A binder for this site on a bacterial PIN domain-containing protein has to cope with mixed chemistry. The surface is largely helical, and its hydrophobic side chains lie among lysines, arginines and acidic groups. The problem is to cover the greasy parts without stranding a charge or a polar group. Nothing here rests on binding measurements: every structure and every effect is a prediction.

The target sequence is: MRDKVFLDTNVIVYLFDKSEDKKHKTAKELFNKCVLERELFISAQVINEFVVIASQKIKNPLSLEEIKKRIAFLSDAAIVVNISLATCNSAINLKSQHKISYWDALIAASALENKCAVLYTEDLHNGLVINDKLSVSNPFL

The starting binder, a nanobody of 115 residues, is: QVQLQESGGGLVQAGGSLRLSCAASGSSFSPKMRTWYRQAPGKQREWVATMMLIATPAYASSVEGRFTLSRDNAKNTVYLQMNSLKPEDTAVYYCNLILNRKFYWGQGTQVTVSS

Residues are numbered sequentially along each chain, not by an antibody scheme. Each variant is built on, and compared with, the best design so far, called the baseline.

In the starting binder, I54 of CDR2 rests against the target's F16 and R70, and F103 of CDR3 lies on the target's L36. If we introduce I54V and F103R, should we expect the binder to improve? No, expect a decline. The variant has no reliably predicted position on the target, so its contacts cannot be read. Trimming one hydrophobic side chain and putting a charge beside a leucine could both be costly, and their effects cannot be separated. The baseline stays.

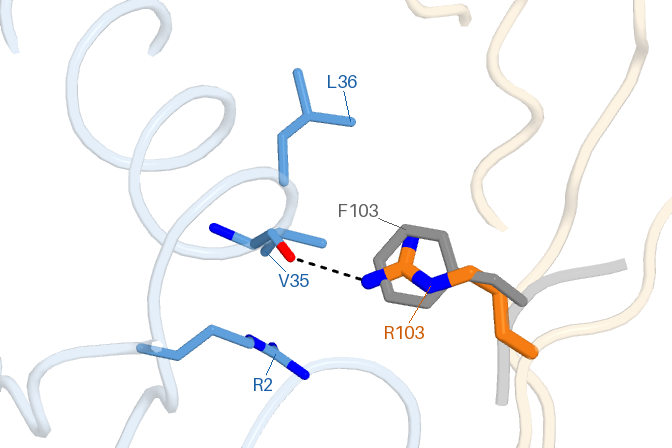
F103R near the target's R2, V35 and L36, with the old side chain in gray, the new one in orange and target residues in blue, as in all the close-ups. Only one of the repeated predictions is pictured each time, with dashes for its possible hydrogen bonds; a bond that most other predictions lack is treated as absent in the text.

The backbone of the binder's P57, in CDR2, hydrogen-bonds to the target's K28, while F103 covers the target's L36. Are P57E and F103L together favourable or unfavourable for predicted binding? Neither; the pair looks neutral and is not kept. E57 preserves the backbone bond and L103 still reaches L36, which may explain the tolerance. Elsewhere the binder's T56 loses its hydrogen bonds to K28, while its M52 and L53 pick up the target's L15 and F73, respectively.

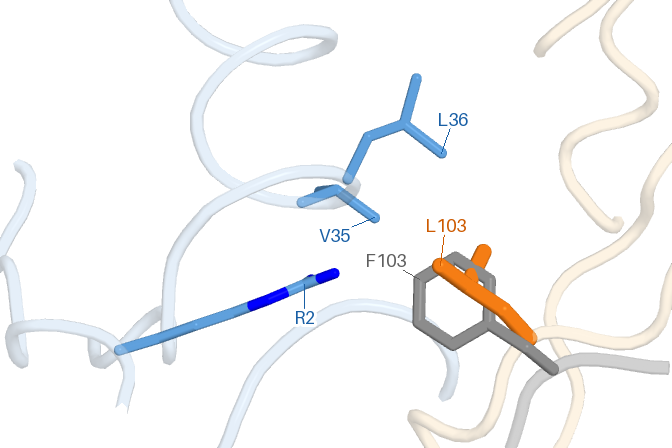
F103L beside the target's R2, V35 and L36.

R101, in CDR3, makes a backbone-to-backbone hydrogen bond with the target's D76 and lies along A77, A78 and I79. Does R101E raise, lower or preserve predicted binding? It lowers it, and the complex can no longer be modelled with confidence. Glutamate is shorter than arginine and brings a negative charge near D76, so lost packing and repulsion are both plausible causes. R101 stays.

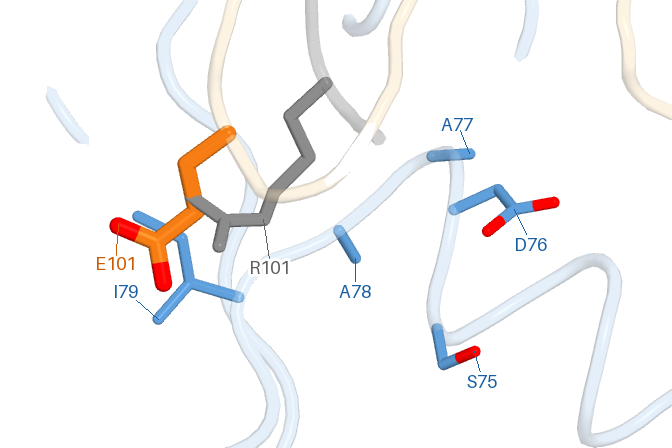
R101E alongside the target's S75, D76, A77, A78 and I79.

S30, in CDR1, has no lasting contact with the target, whereas T56, in CDR2, touches the target's K18 and hydrogen-bonds to K28 through both backbone and side chain. Should we expect S30E with T56I to improve the binder? Yes, improvement is expected, and this variant becomes the baseline. E30 forms a salt bridge with the target's K69, and I56 trades the hydrogen bonds for packing against F16 and K28. The binder's M33, M52 and L53 also gain contacts, though I54 leaves the target's F16. The new charge pair, the added hydrophobic cover or both may be responsible.

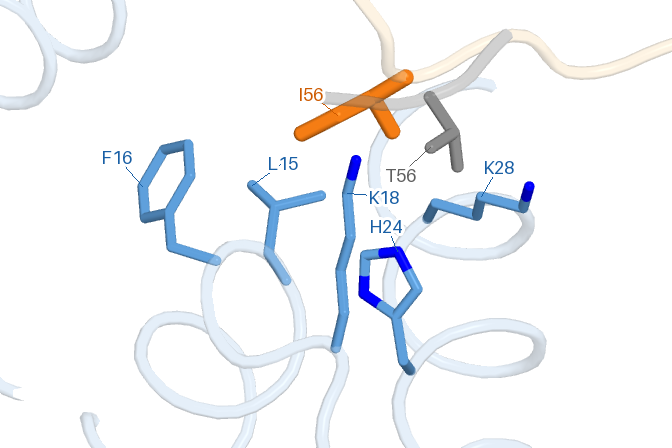
T56I among the target's L15, F16, K18, H24 and K28.

In this baseline, K32 of CDR1 only grazes the target's F73 and D76, and N100 of CDR3 bonds to D76 through its backbone. Is the combination of K32E and N100Y favourable or unfavourable? It is predicted to be unfavourable and is dropped. E32 grazes the same residues and Y100 keeps the backbone bond, so the direct contacts explain little. An acid near D76 may be unwelcome, and the binder's E64 also ends up close to the target's like-charged E29, but neither substitution is tested alone.

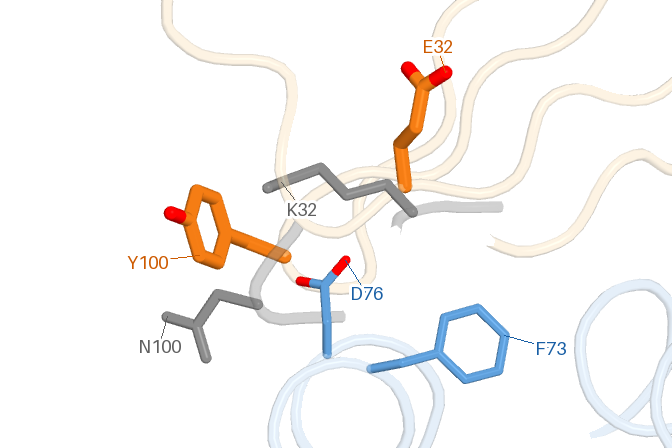
K32E and N100Y near the target's F73 and D76.

I98, in CDR3, brushes the target's V35, D76 and A77, and nearby N100 has its backbone bond to D76. Do I98Y and N100S raise, lower or preserve predicted binding? They lower it sharply, so the baseline stands. Y98 now presses on V35 and A77, and S100 adds a side-chain hydrogen bond to D76, while the binder's R101 loses the target's A78. These contacts hardly account for so large a fall, although a bulky tyrosine might crowd the loop. Extra contacts need not mean a better design.

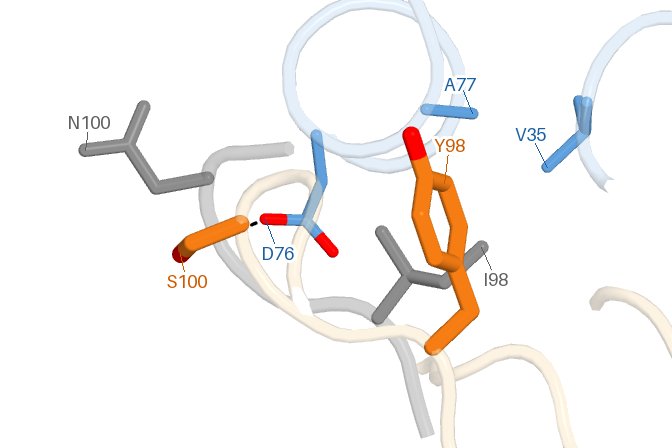
I98Y and N100S beside the target's V35, D76 and A77.

L53, in CDR2, sits against the target's F16, R70 and F73, and F103 rests on the target's L36. If we introduce L53S and F103L, should we expect an improvement? No, expect a decline; neither is kept. S53 makes only glancing contact with F73, and L103 with L36. The binder shifts on the target, its M33 and M52 losing contacts as W47, A58 and W105 gain others. Shrinking two hydrophobic side chains at once probably loosens the fit.

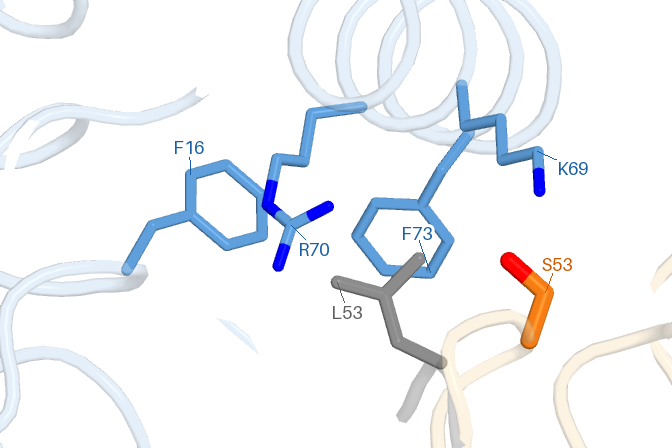
L53S facing the target's F16, K69, R70 and F73.

T50, in CDR2, both touches and hydrogen-bonds to the target's N32. Is T50Y favourable or unfavourable for predicted binding? It is strongly unfavourable, and no dependable model of the complex emerges. Threonine offers a hydroxyl at short range, whereas tyrosine carries one at the far end of a ring, for which there may be no room. T50 stays.

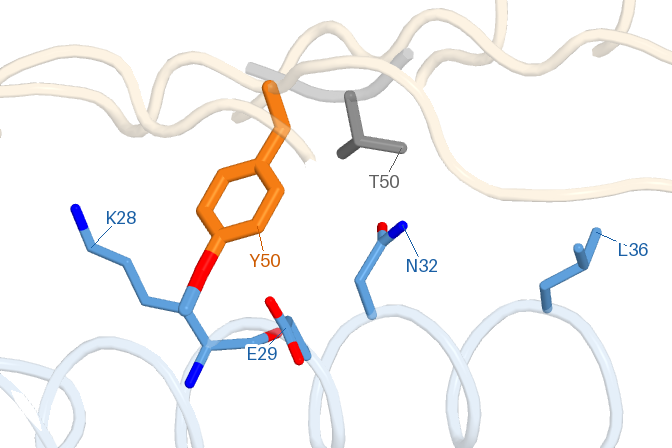
T50Y near the target's K28, E29, N32 and L36.

The binder's I54 has no persistent contact with the target in the current baseline. Does I54E raise, lower or preserve predicted binding? It raises it by a large margin, giving a new baseline. E54 forms a salt bridge with the target's K69, and the binder's M33, W47 and M52 rearrange their packing. The likely reason is that an idle hydrophobic side chain gives way to an acid within reach of a lysine. As the only substitution in this variant, I54E can take the credit.

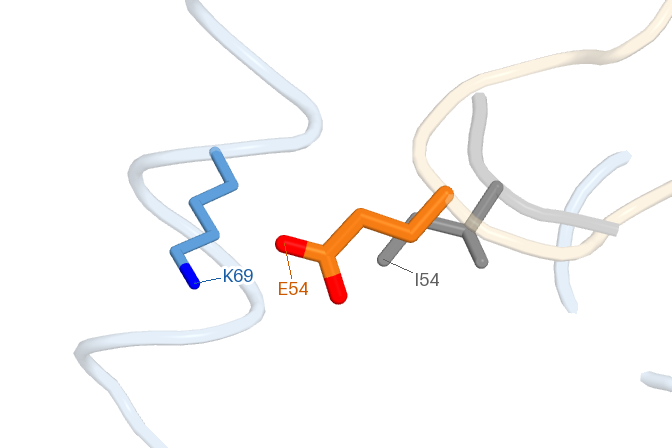
I54E with the target's K69.

Next door, the binder's L53 still lies against the target's F16, R70 and F73. Should we expect L53F to improve the binder? Yes, improvement is expected, and F53 joins the baseline. It keeps all three partners and also reaches the target's K69. Among other adjustments, the backbone of the binder's A55 gains a hydrogen bond to the target's K18. A broad ring probably fits well between two phenylalanines and the hydrocarbon stems of lysine and arginine.

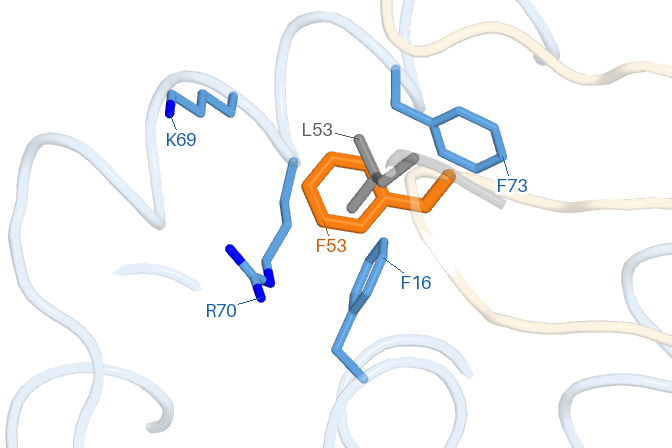
L53F among the target's F16, K69, R70 and F73.

M52, in CDR2, contacts the target's K28, N32 and F73, while L99, in CDR3, scarcely meets D76. Are M52I and L99K favourable or unfavourable? Neither; the prediction is about level, and the baseline is unchanged. I52 keeps K28 and F73 and exchanges N32 for F31, so it seems to do much the same job as methionine. K99 stays at the fringe of D76 and forms no salt bridge.

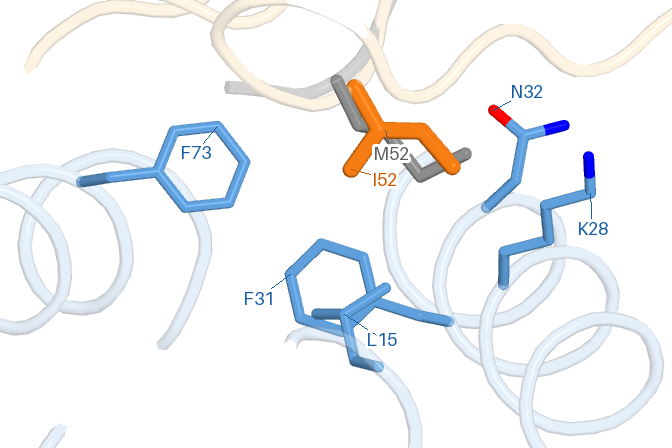
M52I among the target's L15, K28, F31, N32 and F73.

The binder's F103 continues to cover the target's L36. Does F103L on its own raise, lower or preserve predicted binding? It lowers it greatly, so F103 stays. L103 only skims L36, and the binder's W47 loses that residue too. Its A55 and I56 also lose the target's K18 and L15, despite small gains elsewhere. The same substitution looked neutral alongside P57E in the starting design, where leucine still packed against L36. What seems to matter is maintaining that contact, and in this baseline leucine falls short.

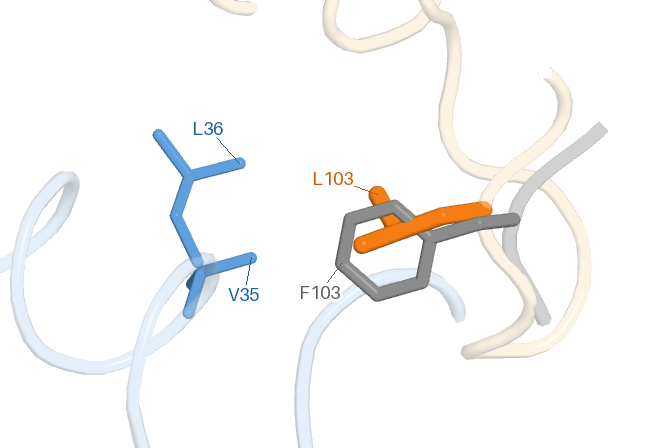
F103L beside the target's V35 and L36.

A55, in CDR2, hydrogen-bonds to the target's K18 through its backbone. If we introduce A55D, should we expect an improvement? No, expect no meaningful change; it is not adopted. D55 retains the backbone bond and adds a salt bridge to K18. An exposed charge pair may gain little over the water it displaces.

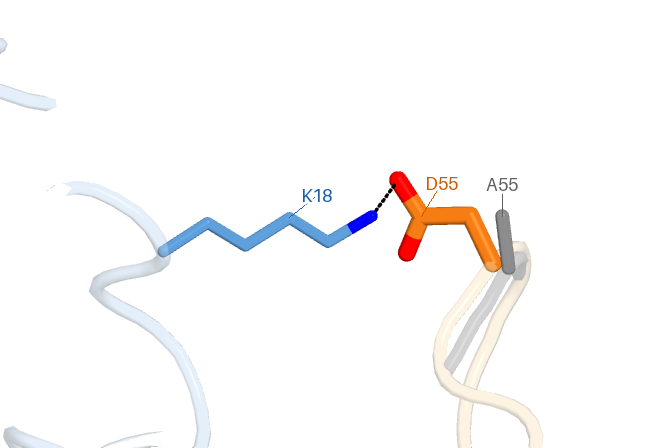
A55D with the target's K18.

P31, in CDR1, makes only faint contact with the target's F73. Is P31L favourable or unfavourable for predicted binding? It is very unfavourable and is discarded. L31 touches F73 just as faintly, so the local contact offers no explanation. Farther away, the binder's W47, M52 and A55 lose the target's L36, N32 and K18, respectively, while Y37 and W47 make new contacts. Proline restricts the backbone and may hold CDR1 in a shape that supports the rest of the interface.

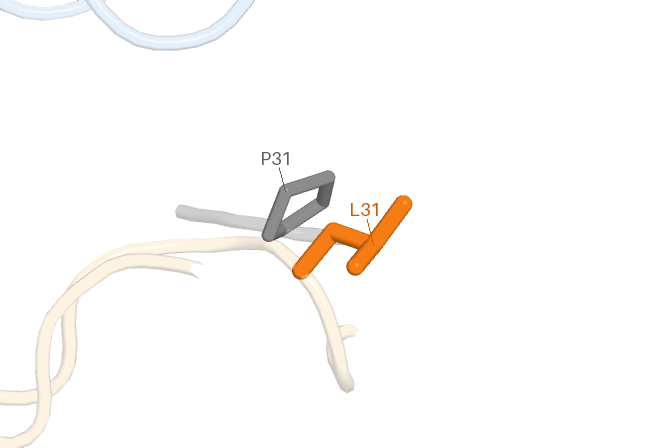
P31L, with no target residue near enough to be drawn.

The binder's K32 now forms a salt bridge with the target's D76, and F53 nestles among the target's F16, K69, R70 and F73. Do K32S and F53S raise, lower or preserve predicted binding? They lower it steeply, and the baseline holds. S32 has no stable contact, and S53 merely brushes R70. Losing both a charge pair and an aromatic anchor is the likely cause, though the share of each is unknown.

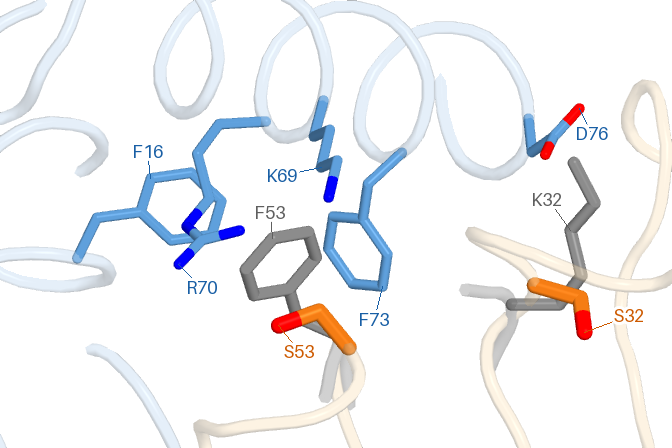
K32S and F53S with the target's F16, K69, R70, F73 and D76.

A58, in CDR2, makes no regular contact with the target. Should we expect A58V to improve the binder? No, expect essentially the same result, so A58 stays. V58 reaches the target's K28 and E29, but a small hydrophobic group against these charged residues probably adds little.

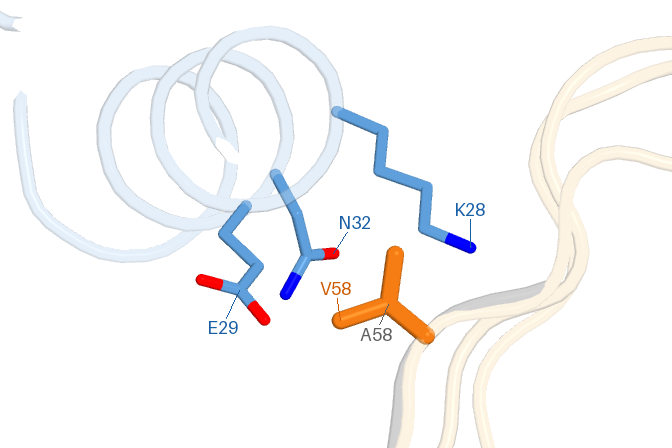
A58V near the target's K28, E29 and N32.

The best design overall carries S30E, L53F, I54E and T56I. It is predicted to be far better than the start, and its interface is modelled with confidence. Its sequence is: QVQLQESGGGLVQAGGSLRLSCAASGSSFEPKMRTWYRQAPGKQREWVATMMFEAIPAYASSVEGRFTLSRDNAKNTVYLQMNSLKPEDTAVYYCNLILNRKFYWGQGTQVTVSS

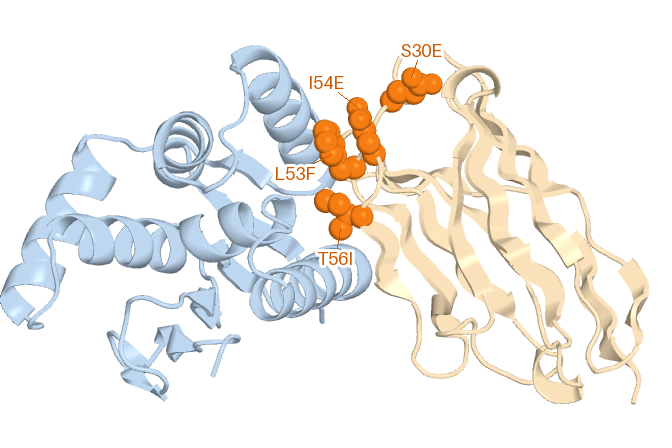
The whole final complex, with the target in pale blue, the binder in pale orange and the side chains that differ from the start as orange spheres.

For this target, the predictions favour hydrophobic cover in two places. The patch around the target's F16, R70 and F73 suits an aromatic residue at binder position 53, supported by I56 and by methionine, or perhaps isoleucine, at 52. The target's V35 and L36 are covered by the binder's M33, W47 and F103, with phenylalanine preferred over leucine at 103.

Among polar groups, the predictions favour the binder's small T50 against the target's N32, and its K32, N100 and R101 around the target's D76. The backbone at binder positions 55 and 57 bonds to the target's K18 and K28. Glutamate is favoured at 54, and possibly at 30, although neither salt bridge to the target's K69 is a steady contact in the final model.

The predictions argue against bulk at binder position 50, an acid at 101 and replacing P31 with leucine. On evidence from paired substitutions only, they also discourage serine at 53, giving up the lysine at 32, and combining tyrosine at 98 with serine at 100. Added contacts at 55 and 58 bring no predicted gain, so the stronger priority is to keep the hydrophobic patches covered and the loops in shape.